The target is a Nudix hydrolase domain-containing protein from the Terrabacteria group.

Target sequence: MPDLAFETGPDATKNARIRFGCSVIIPDDQGRILLQKRTDGDFWSLPAGGMDPGETPTQTAIREVREETGLEVELIRFLGLYSDPELCTIYPDGNRMQLVGASFLARIVGGKMIASNEETAELRWFAPDALPENITPLSRIRLRSYLNGDNCHVD

Starting minibinder: MKVNFPDLPPEQLALVQRLVDAFVAANPTDPEGRRELRREVKRALLREARRAGSQPLVRAAFAIKDRLRYGE

Every structure and outcome here comes from a computer prediction, with nothing measured in the lab.

## Arg67 to Gln

The first mutant changes Arg67, in the binder's third helix, to Gln, and predicted binding stays about the same. The arginine forms a salt bridge with target Asp93, while the glutamine rests against target Asn95 and hydrogen bonds to it. One polar contact seems to stand in for another. The starting sequence remains the working design.

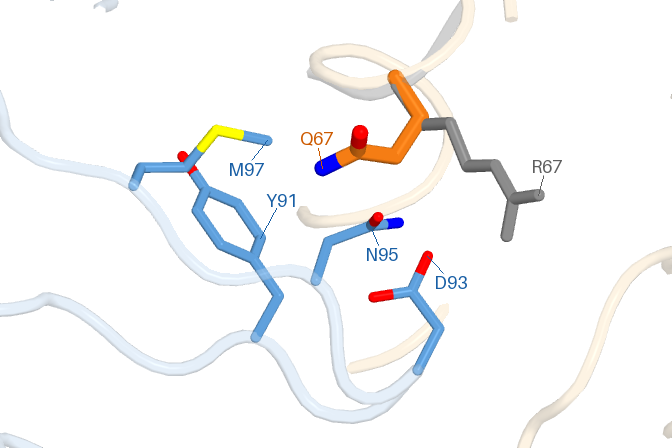
Binder Arg67 (gray) changed to Gln (orange), with target Tyr91, Asp93, Asn95 and Met97 in blue. These views use one predicted model apiece and draw its polar contacts as dashes; a bond that most other predictions lack is treated as absent in the text.

## Arg67 to Pro

Changing the same Arg67 to Pro sends computed binding sharply down. The mutant cannot be placed reliably on the target. Since glutamine gives up the bridge to target Asp93 harmlessly, the likelier cause is the backbone: proline lacks the amide hydrogen a helix needs and probably distorts helix 3.

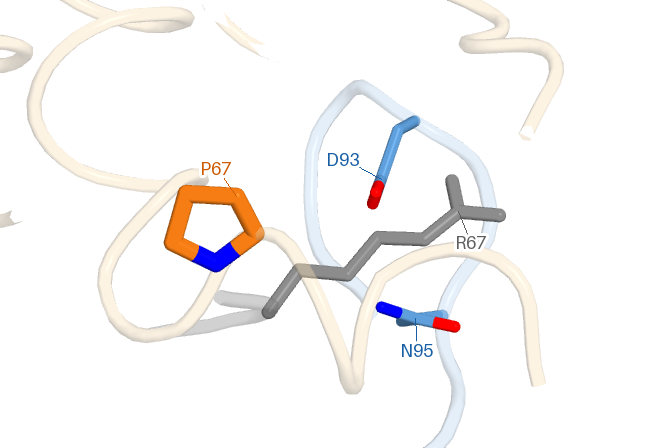
Arg67 to Pro, overlaid on the working design's pose near target Asp93 and Asn95.

## Gly33 to Ala

In helix 2, Gly33 to Ala makes little difference to the modelled interface. Alanine generally suits a helix better than glycine, but neither residue keeps up a contact with the target here. Gly33 stays.

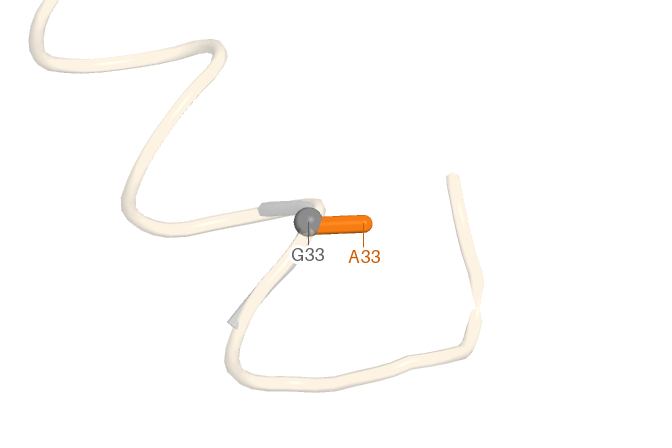
Gly33 to Ala, with no target residue near enough to show.

## Glu72 to Val

At the binder's tail, Glu72 to Val leaves computed binding roughly level. The glutamate pairs with target Arg17 and Arg19, whereas valine finds no lasting partner. Binder Asp66 picks up a salt bridge to target Arg19, which may offset the loss. The change is not kept.

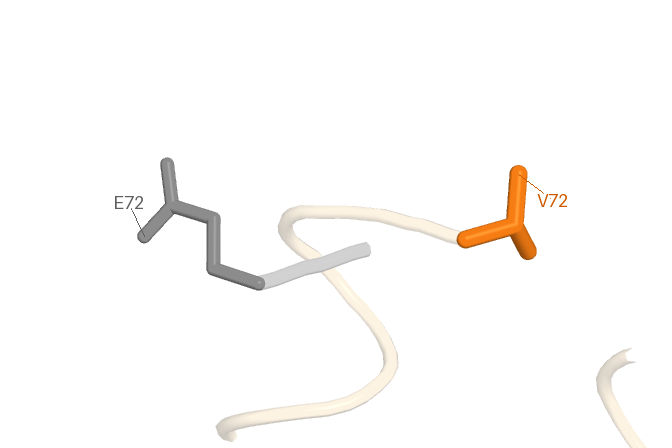
Glu72 to Val, with the earlier binder overlaid on the new pose and no target residue in range.

## Pro31 to Phe

With Pro31 to Phe in helix 2, predicted binding is stronger. Proline only grazes target Pro53, but the phenylalanine lies against both Pro53 and Gly54. A proline ring and the exposed backbone of a glycine offer a good resting place for a flat aromatic group, which plausibly explains the gain. Phe31 joins the working design.

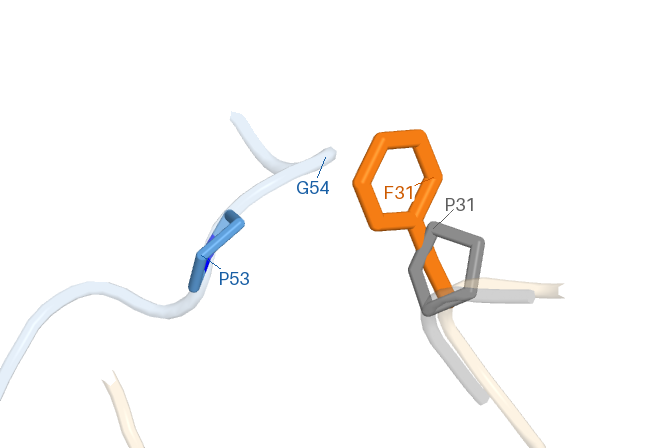
Pro31 to Phe beside target Pro53 and Gly54.

## Glu72 to Asp

Shortening Glu72 to Asp has no real effect on predicted binding. Aspartate preserves the salt bridges to target Arg17 and Arg19 and adds a hydrogen bond from its own backbone to Arg17. With valine also tolerated, this terminal position appears to contribute little. The working design keeps Glu72.

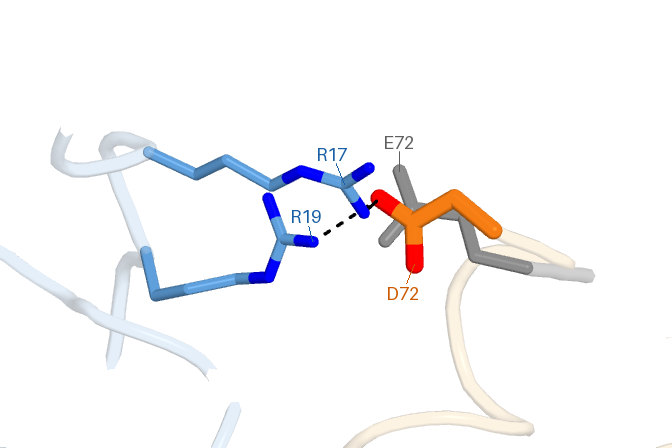
Glu72 to Asp beside target Arg17 and Arg19.

## Arg38 to Tyr and Phe62 to Ile

This mutant combines binder Arg38 to Tyr in helix 2 with Phe62 to Ile in helix 3, and the modelled interface deteriorates. Tyrosine replaces a salt bridge to target Asp52 with a hydrogen bond, and nearby binder Arg35 loses its bridges to target Asp52 and Glu55. Where Phe62 sits against the target's Arg38, Asp40 and Glu119, the smaller isoleucine makes only glancing contact. Either change could be responsible, and both are dropped.

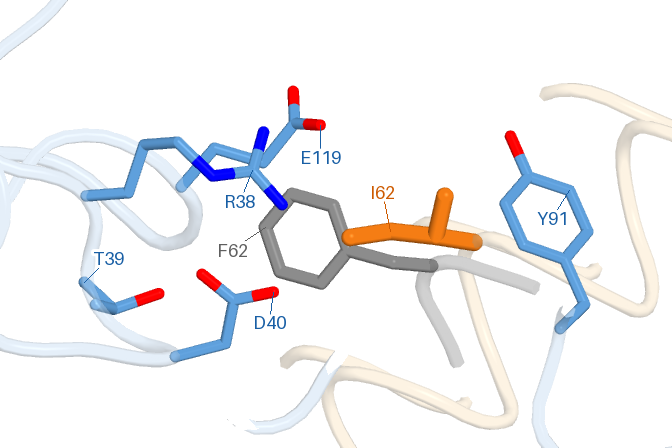
Phe62 to Ile among target Arg38, Thr39, Asp40, Tyr91 and Glu119.

## Phe5 to Trp

Enlarging Phe5 to Trp, in the binder's opening loop, makes predicted binding weaker. Both rings lean on target Pro92 and Asp93, and binder Arg59 even gains a contact with that proline, so the contacts do not explain the decline. Phe5 stays.

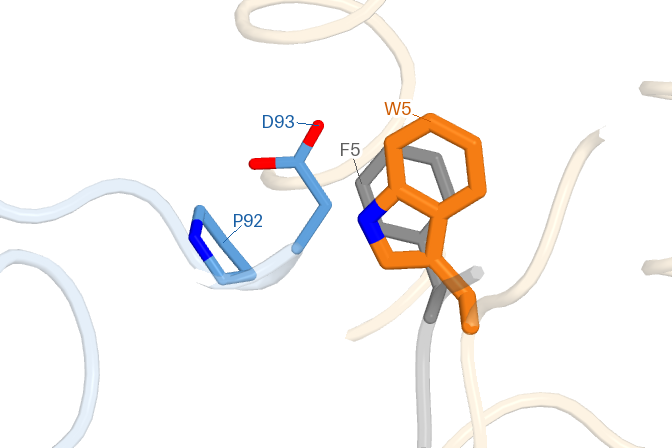
Phe5 to Trp next to target Pro92 and Asp93.

## Arg35 to His and Phe62 to Asn

When Arg35 to His in helix 2 comes with Phe62 to Asn, computed binding goes down. Histidine hydrogen bonds to target Asp52 and Glu67 but lacks the arginine's salt bridges to Asp52 and Glu55. Asparagine trades the broad contact of the phenyl ring for a hydrogen bond to target Asp40. The new bonds seem a poor exchange for the lost charge and bulk, though the two effects cannot be separated. Neither change is kept.

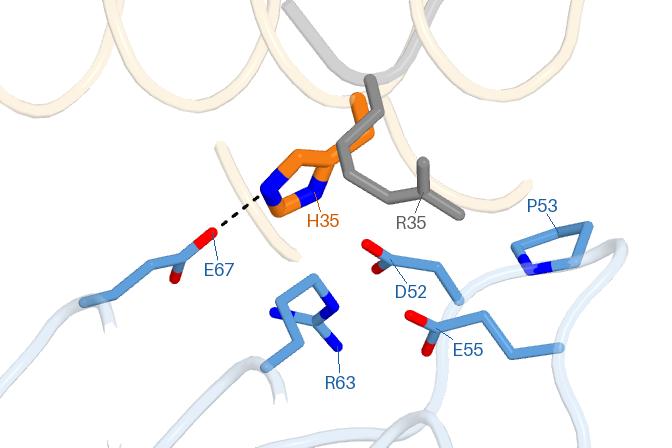
Arg35 to His near target Asp52, Glu55, Arg63 and Glu67.

## Asp66 to Trp

Asp66 to Trp, in helix 3, leaves predicted binding about where it was. The aspartate just brushes target Tyr91. Tryptophan hydrogen bonds to that tyrosine and spreads across it and target Arg19, Gly50, Met97 and Leu99. This partly hydrophobic patch looks suited to a large ring, and the contacts do not show why covering it brings no gain. The working design is unchanged.

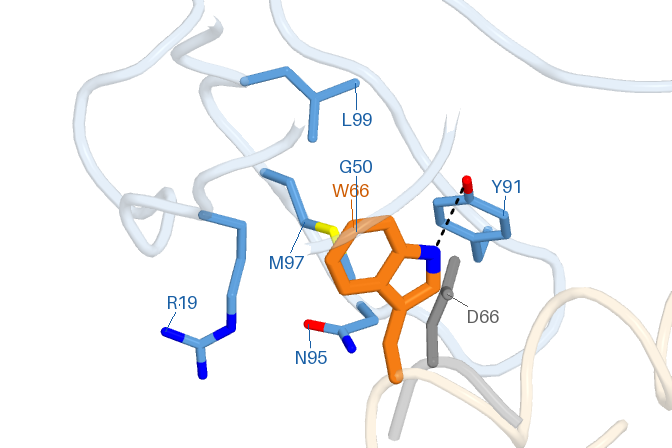
Asp66 to Trp among target Arg19, Gly50, Tyr91, Met97 and Leu99.

## Val58 to Ala

Trimming Val58 to Ala in helix 3 improves the modelled interface. Valine touches target Thr39 and Asp40, while alanine reaches only Asp40, and binder Gln55 loses its hydrogen bond to the Thr39 backbone. Over on helix 2, however, binder Arg39 and Arg43 gain salt bridges to target Glu119 and Glu118, respectively. The smaller side chain may let the helices settle more favorably, even though binder Lys65 comes near the like-charged target Arg63. Ala58 is carried forward.

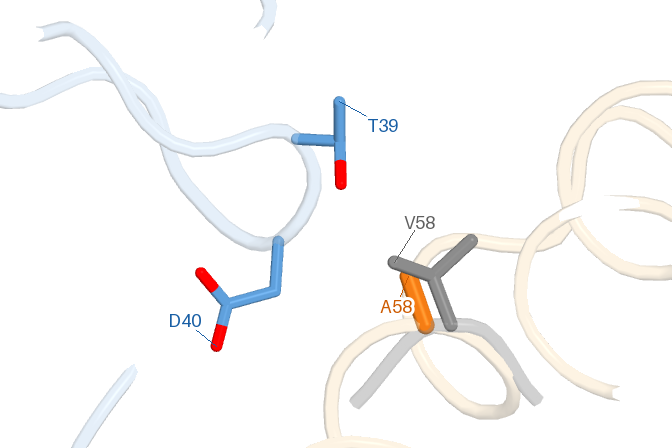
Val58 to Ala beside target Thr39 and Asp40.

## Lys42 to Met and Asp66 to Trp

Here Lys42 to Met in helix 2 is paired with Asp66 to Trp, and computed binding goes up. Methionine stays against target Glu119 without the lysine's salt bridge, and binder Lys65 takes over that pairing, leaving the vicinity of target Arg63. Trp66 again covers the patch around target Tyr91, Met97 and Leu99 and hydrogen bonds to the tyrosine. The bridges that binder Arg39 and Arg43 gained in the previous mutant disappear.

Trp66 alone made no difference before Ala58 arrived, and Met42 has no test of its own, so the gain could come from the methionine or from the combination. Both changes enter the working design.

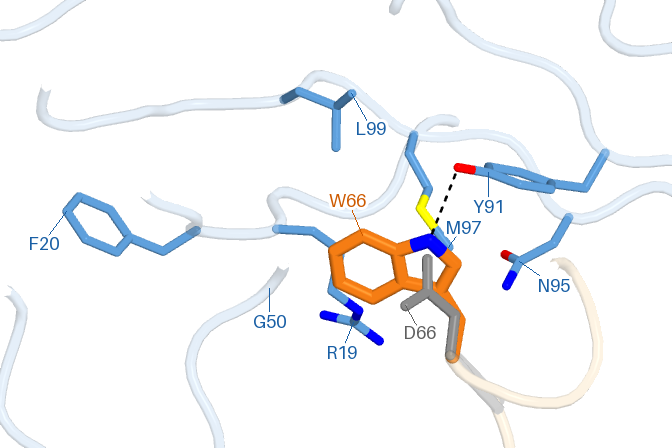
Asp66 to Trp with target Arg19, Phe20, Gly50, Tyr91, Met97 and Leu99.

## Phe5 to Gln and Arg38 to Phe

With binder Phe5 to Gln and Arg38 to Phe, predicted binding is much weaker. Glutamine hardly reaches target Pro92 and Asp93, where the ring rested. The new Phe38 escapes the positive charge of target Arg63 but cannot form the salt bridge to target Asp52, although binder Arg39 picks one up. Lost ring contact, lost charge or both may be to blame, and the mutant is set aside.

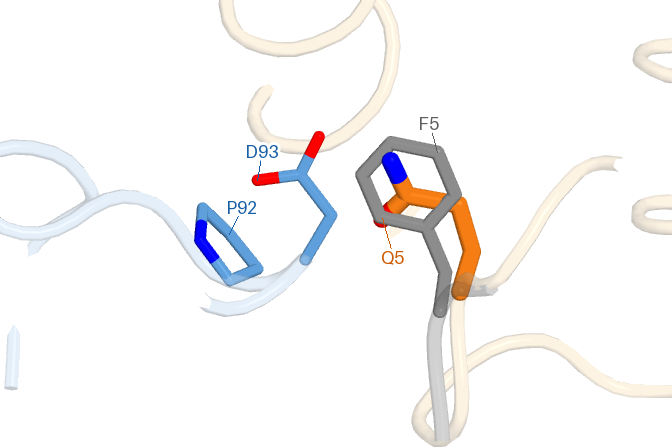
Phe5 to Gln next to target Pro92 and Asp93.

## Leu46 to Gln

Leu46 to Gln, in helix 2, brings computed binding down. Leucine lies along target Glu118 and Glu119, while glutamine keeps Glu118 and hydrogen bonds to target Thr39. The surrounding charges also regroup: binder Arg39 leaves target Glu67 and, with binder Arg43, pairs with Glu118 in place of binder Arg47. Leucine may fit the carbon stems of the glutamates better than a polar amide does, and it is retained.

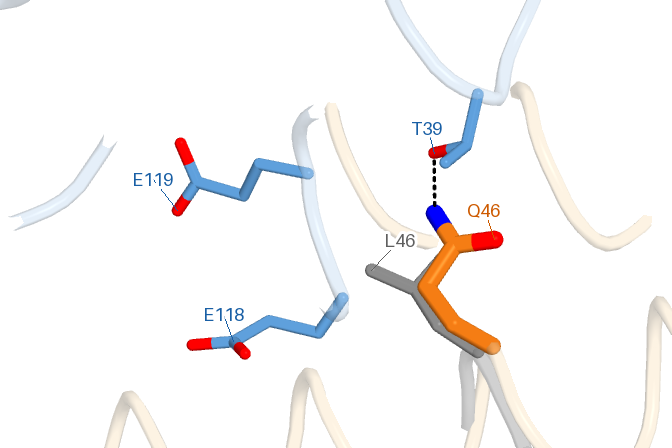
Leu46 to Gln near target Thr39, Glu118 and Glu119.

## Arg39 to Glu and Arg59 to Glu

After two charge reversals, Arg39 to Glu in helix 2 and Arg59 to Glu in helix 3, the modelled interface deteriorates badly. In the working design, Arg39 pairs with target Glu67, and Arg59 lies against target Pro2, Asp3 and Asp40, hydrogen bonding to the Pro2 backbone. The mutant has no trustworthy placement to inspect, but repulsion between the new glutamates and the target's acids is a likely cause. Both arginines stay.

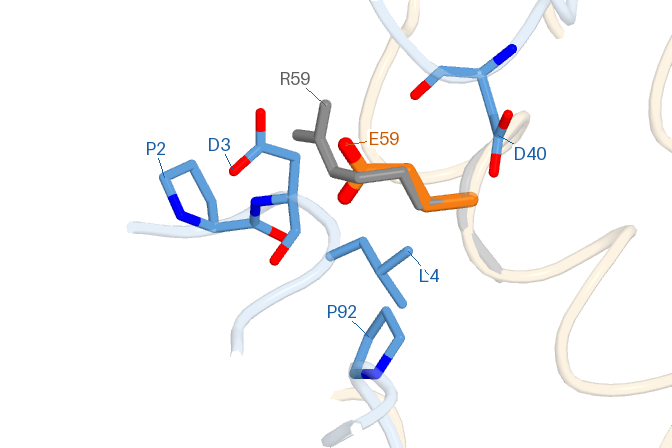
Arg59 to Glu, overlaid on the working design's pose near target Pro2, Asp3 and Asp40.

## Arg47 to Leu and Phe62 to His

Pairing Arg47 to Leu in helix 2 with Phe62 to His gives weaker predicted binding. Leucine still touches target Glu118 but forfeits the salt bridge. Histidine meets the same target residues as phenylalanine, though with a smaller, more polar ring, and binder Met42 loses contact with target Glu119. The cost cannot be assigned to one change, and neither is adopted.

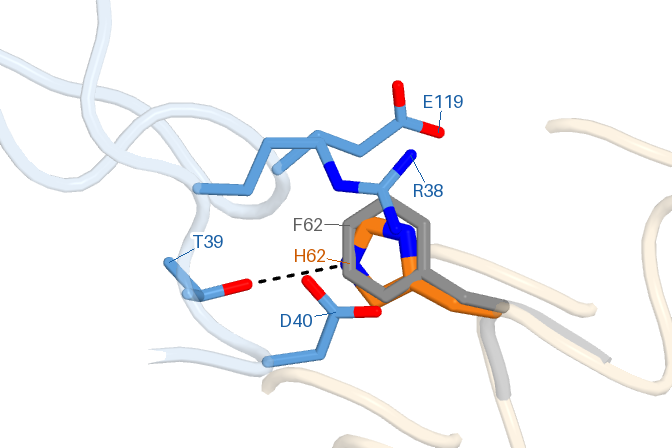
Phe62 to His among target Arg38, Thr39, Asp40 and Glu119.

## Leu46 to Ala and Gln55 to Gly

With Leu46 to Ala and, in helix 3, Gln55 to Gly, computed binding goes down. Alanine reaches target Glu118 but no longer Glu119, and glycine loses the hydrogen bond that Gln55 now makes to the backbone of target Asp40. The helix 2 arginines swap partners just as they do with Leu46 to Gln. That echo suggests the missing leucine matters, although glycine could also loosen its helix. Both changes are discarded.

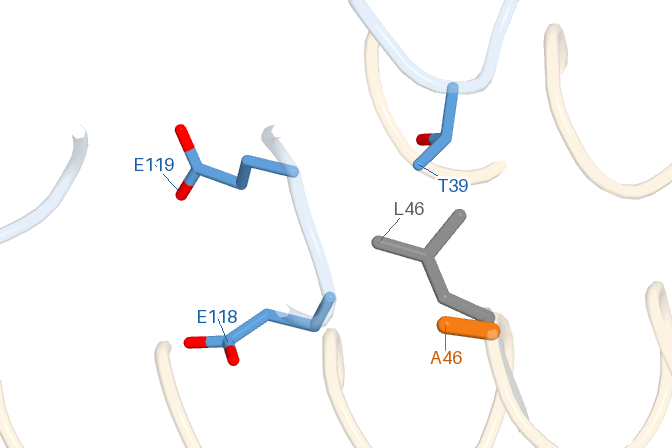
Leu46 to Ala near target Thr39, Glu118 and Glu119.

## Phe5 to Met and Arg59 to Glu

Phe5 to Met together with Arg59 to Glu makes predicted binding far weaker. The binder's position becomes too uncertain to read new contacts. The changes remove the ring from target Pro92 and Asp93 and put an acid where arginine faced target Asp3 and Asp40. Both mutants carrying Glu59 fare very poorly, which points to charge repulsion, but that change is never tested alone. The working design stands.

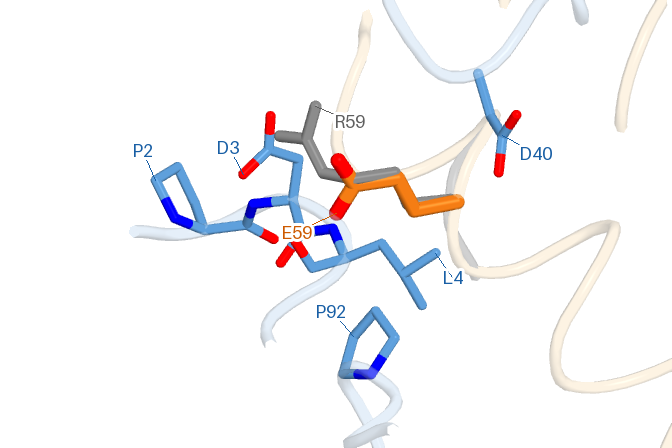
Arg59 to Glu, superimposed on the working design's pose beside target Pro2, Asp3, Leu4, Asp40 and Pro92.

## What the predictions favor

The best design carries Pro31 to Phe, Lys42 to Met, Val58 to Ala and Asp66 to Trp, and its predicted binding is far stronger than that of the start.

Final minibinder: MKVNFPDLPPEQLALVQRLVDAFVAANPTDFEGRRELRREVMRALLREARRAGSQPLARAAFAIKWRLRYGE

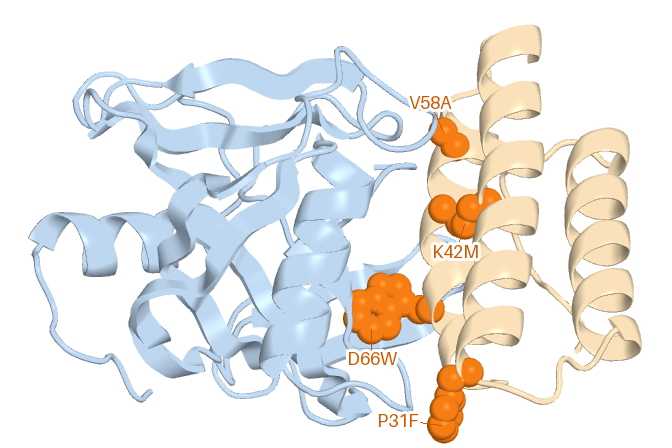
The final complex, with the target in pale blue, the binder in pale orange and the changed side chains as orange spheres.

The predictions favor a binder that meets this largely acidic surface with positive charge from helices 2 and 3. Binder Arg35, Arg38 and Arg69 gather around target Asp52. Binder Arg39, Arg47 and Lys65 pair with target Glu67, Glu118 and Glu119, respectively, and binder Arg59 lies by target Asp3 and Asp40.

Among those charges, the predictions favor nonpolar side chains of a suitable size. Single changes support Phe31 against target Pro53 and Gly54, Phe5 against target Pro92 and Asp93, Leu46 along target Glu118 and Glu119, and a small Ala58 beside target Asp40. Support for binder Phe62, Met42 and Trp66, like that for the arginines at 35, 38, 39, 47 and 59, comes only from paired changes. Binder positions 33, 67 and 72 allow some variation.

The choices to avoid in the binder are proline at 67, tryptophan at 5, a polar or very small residue at 46 and, on the evidence of paired changes, smaller replacements for Phe62 or the loss of those arginines, especially to glutamate.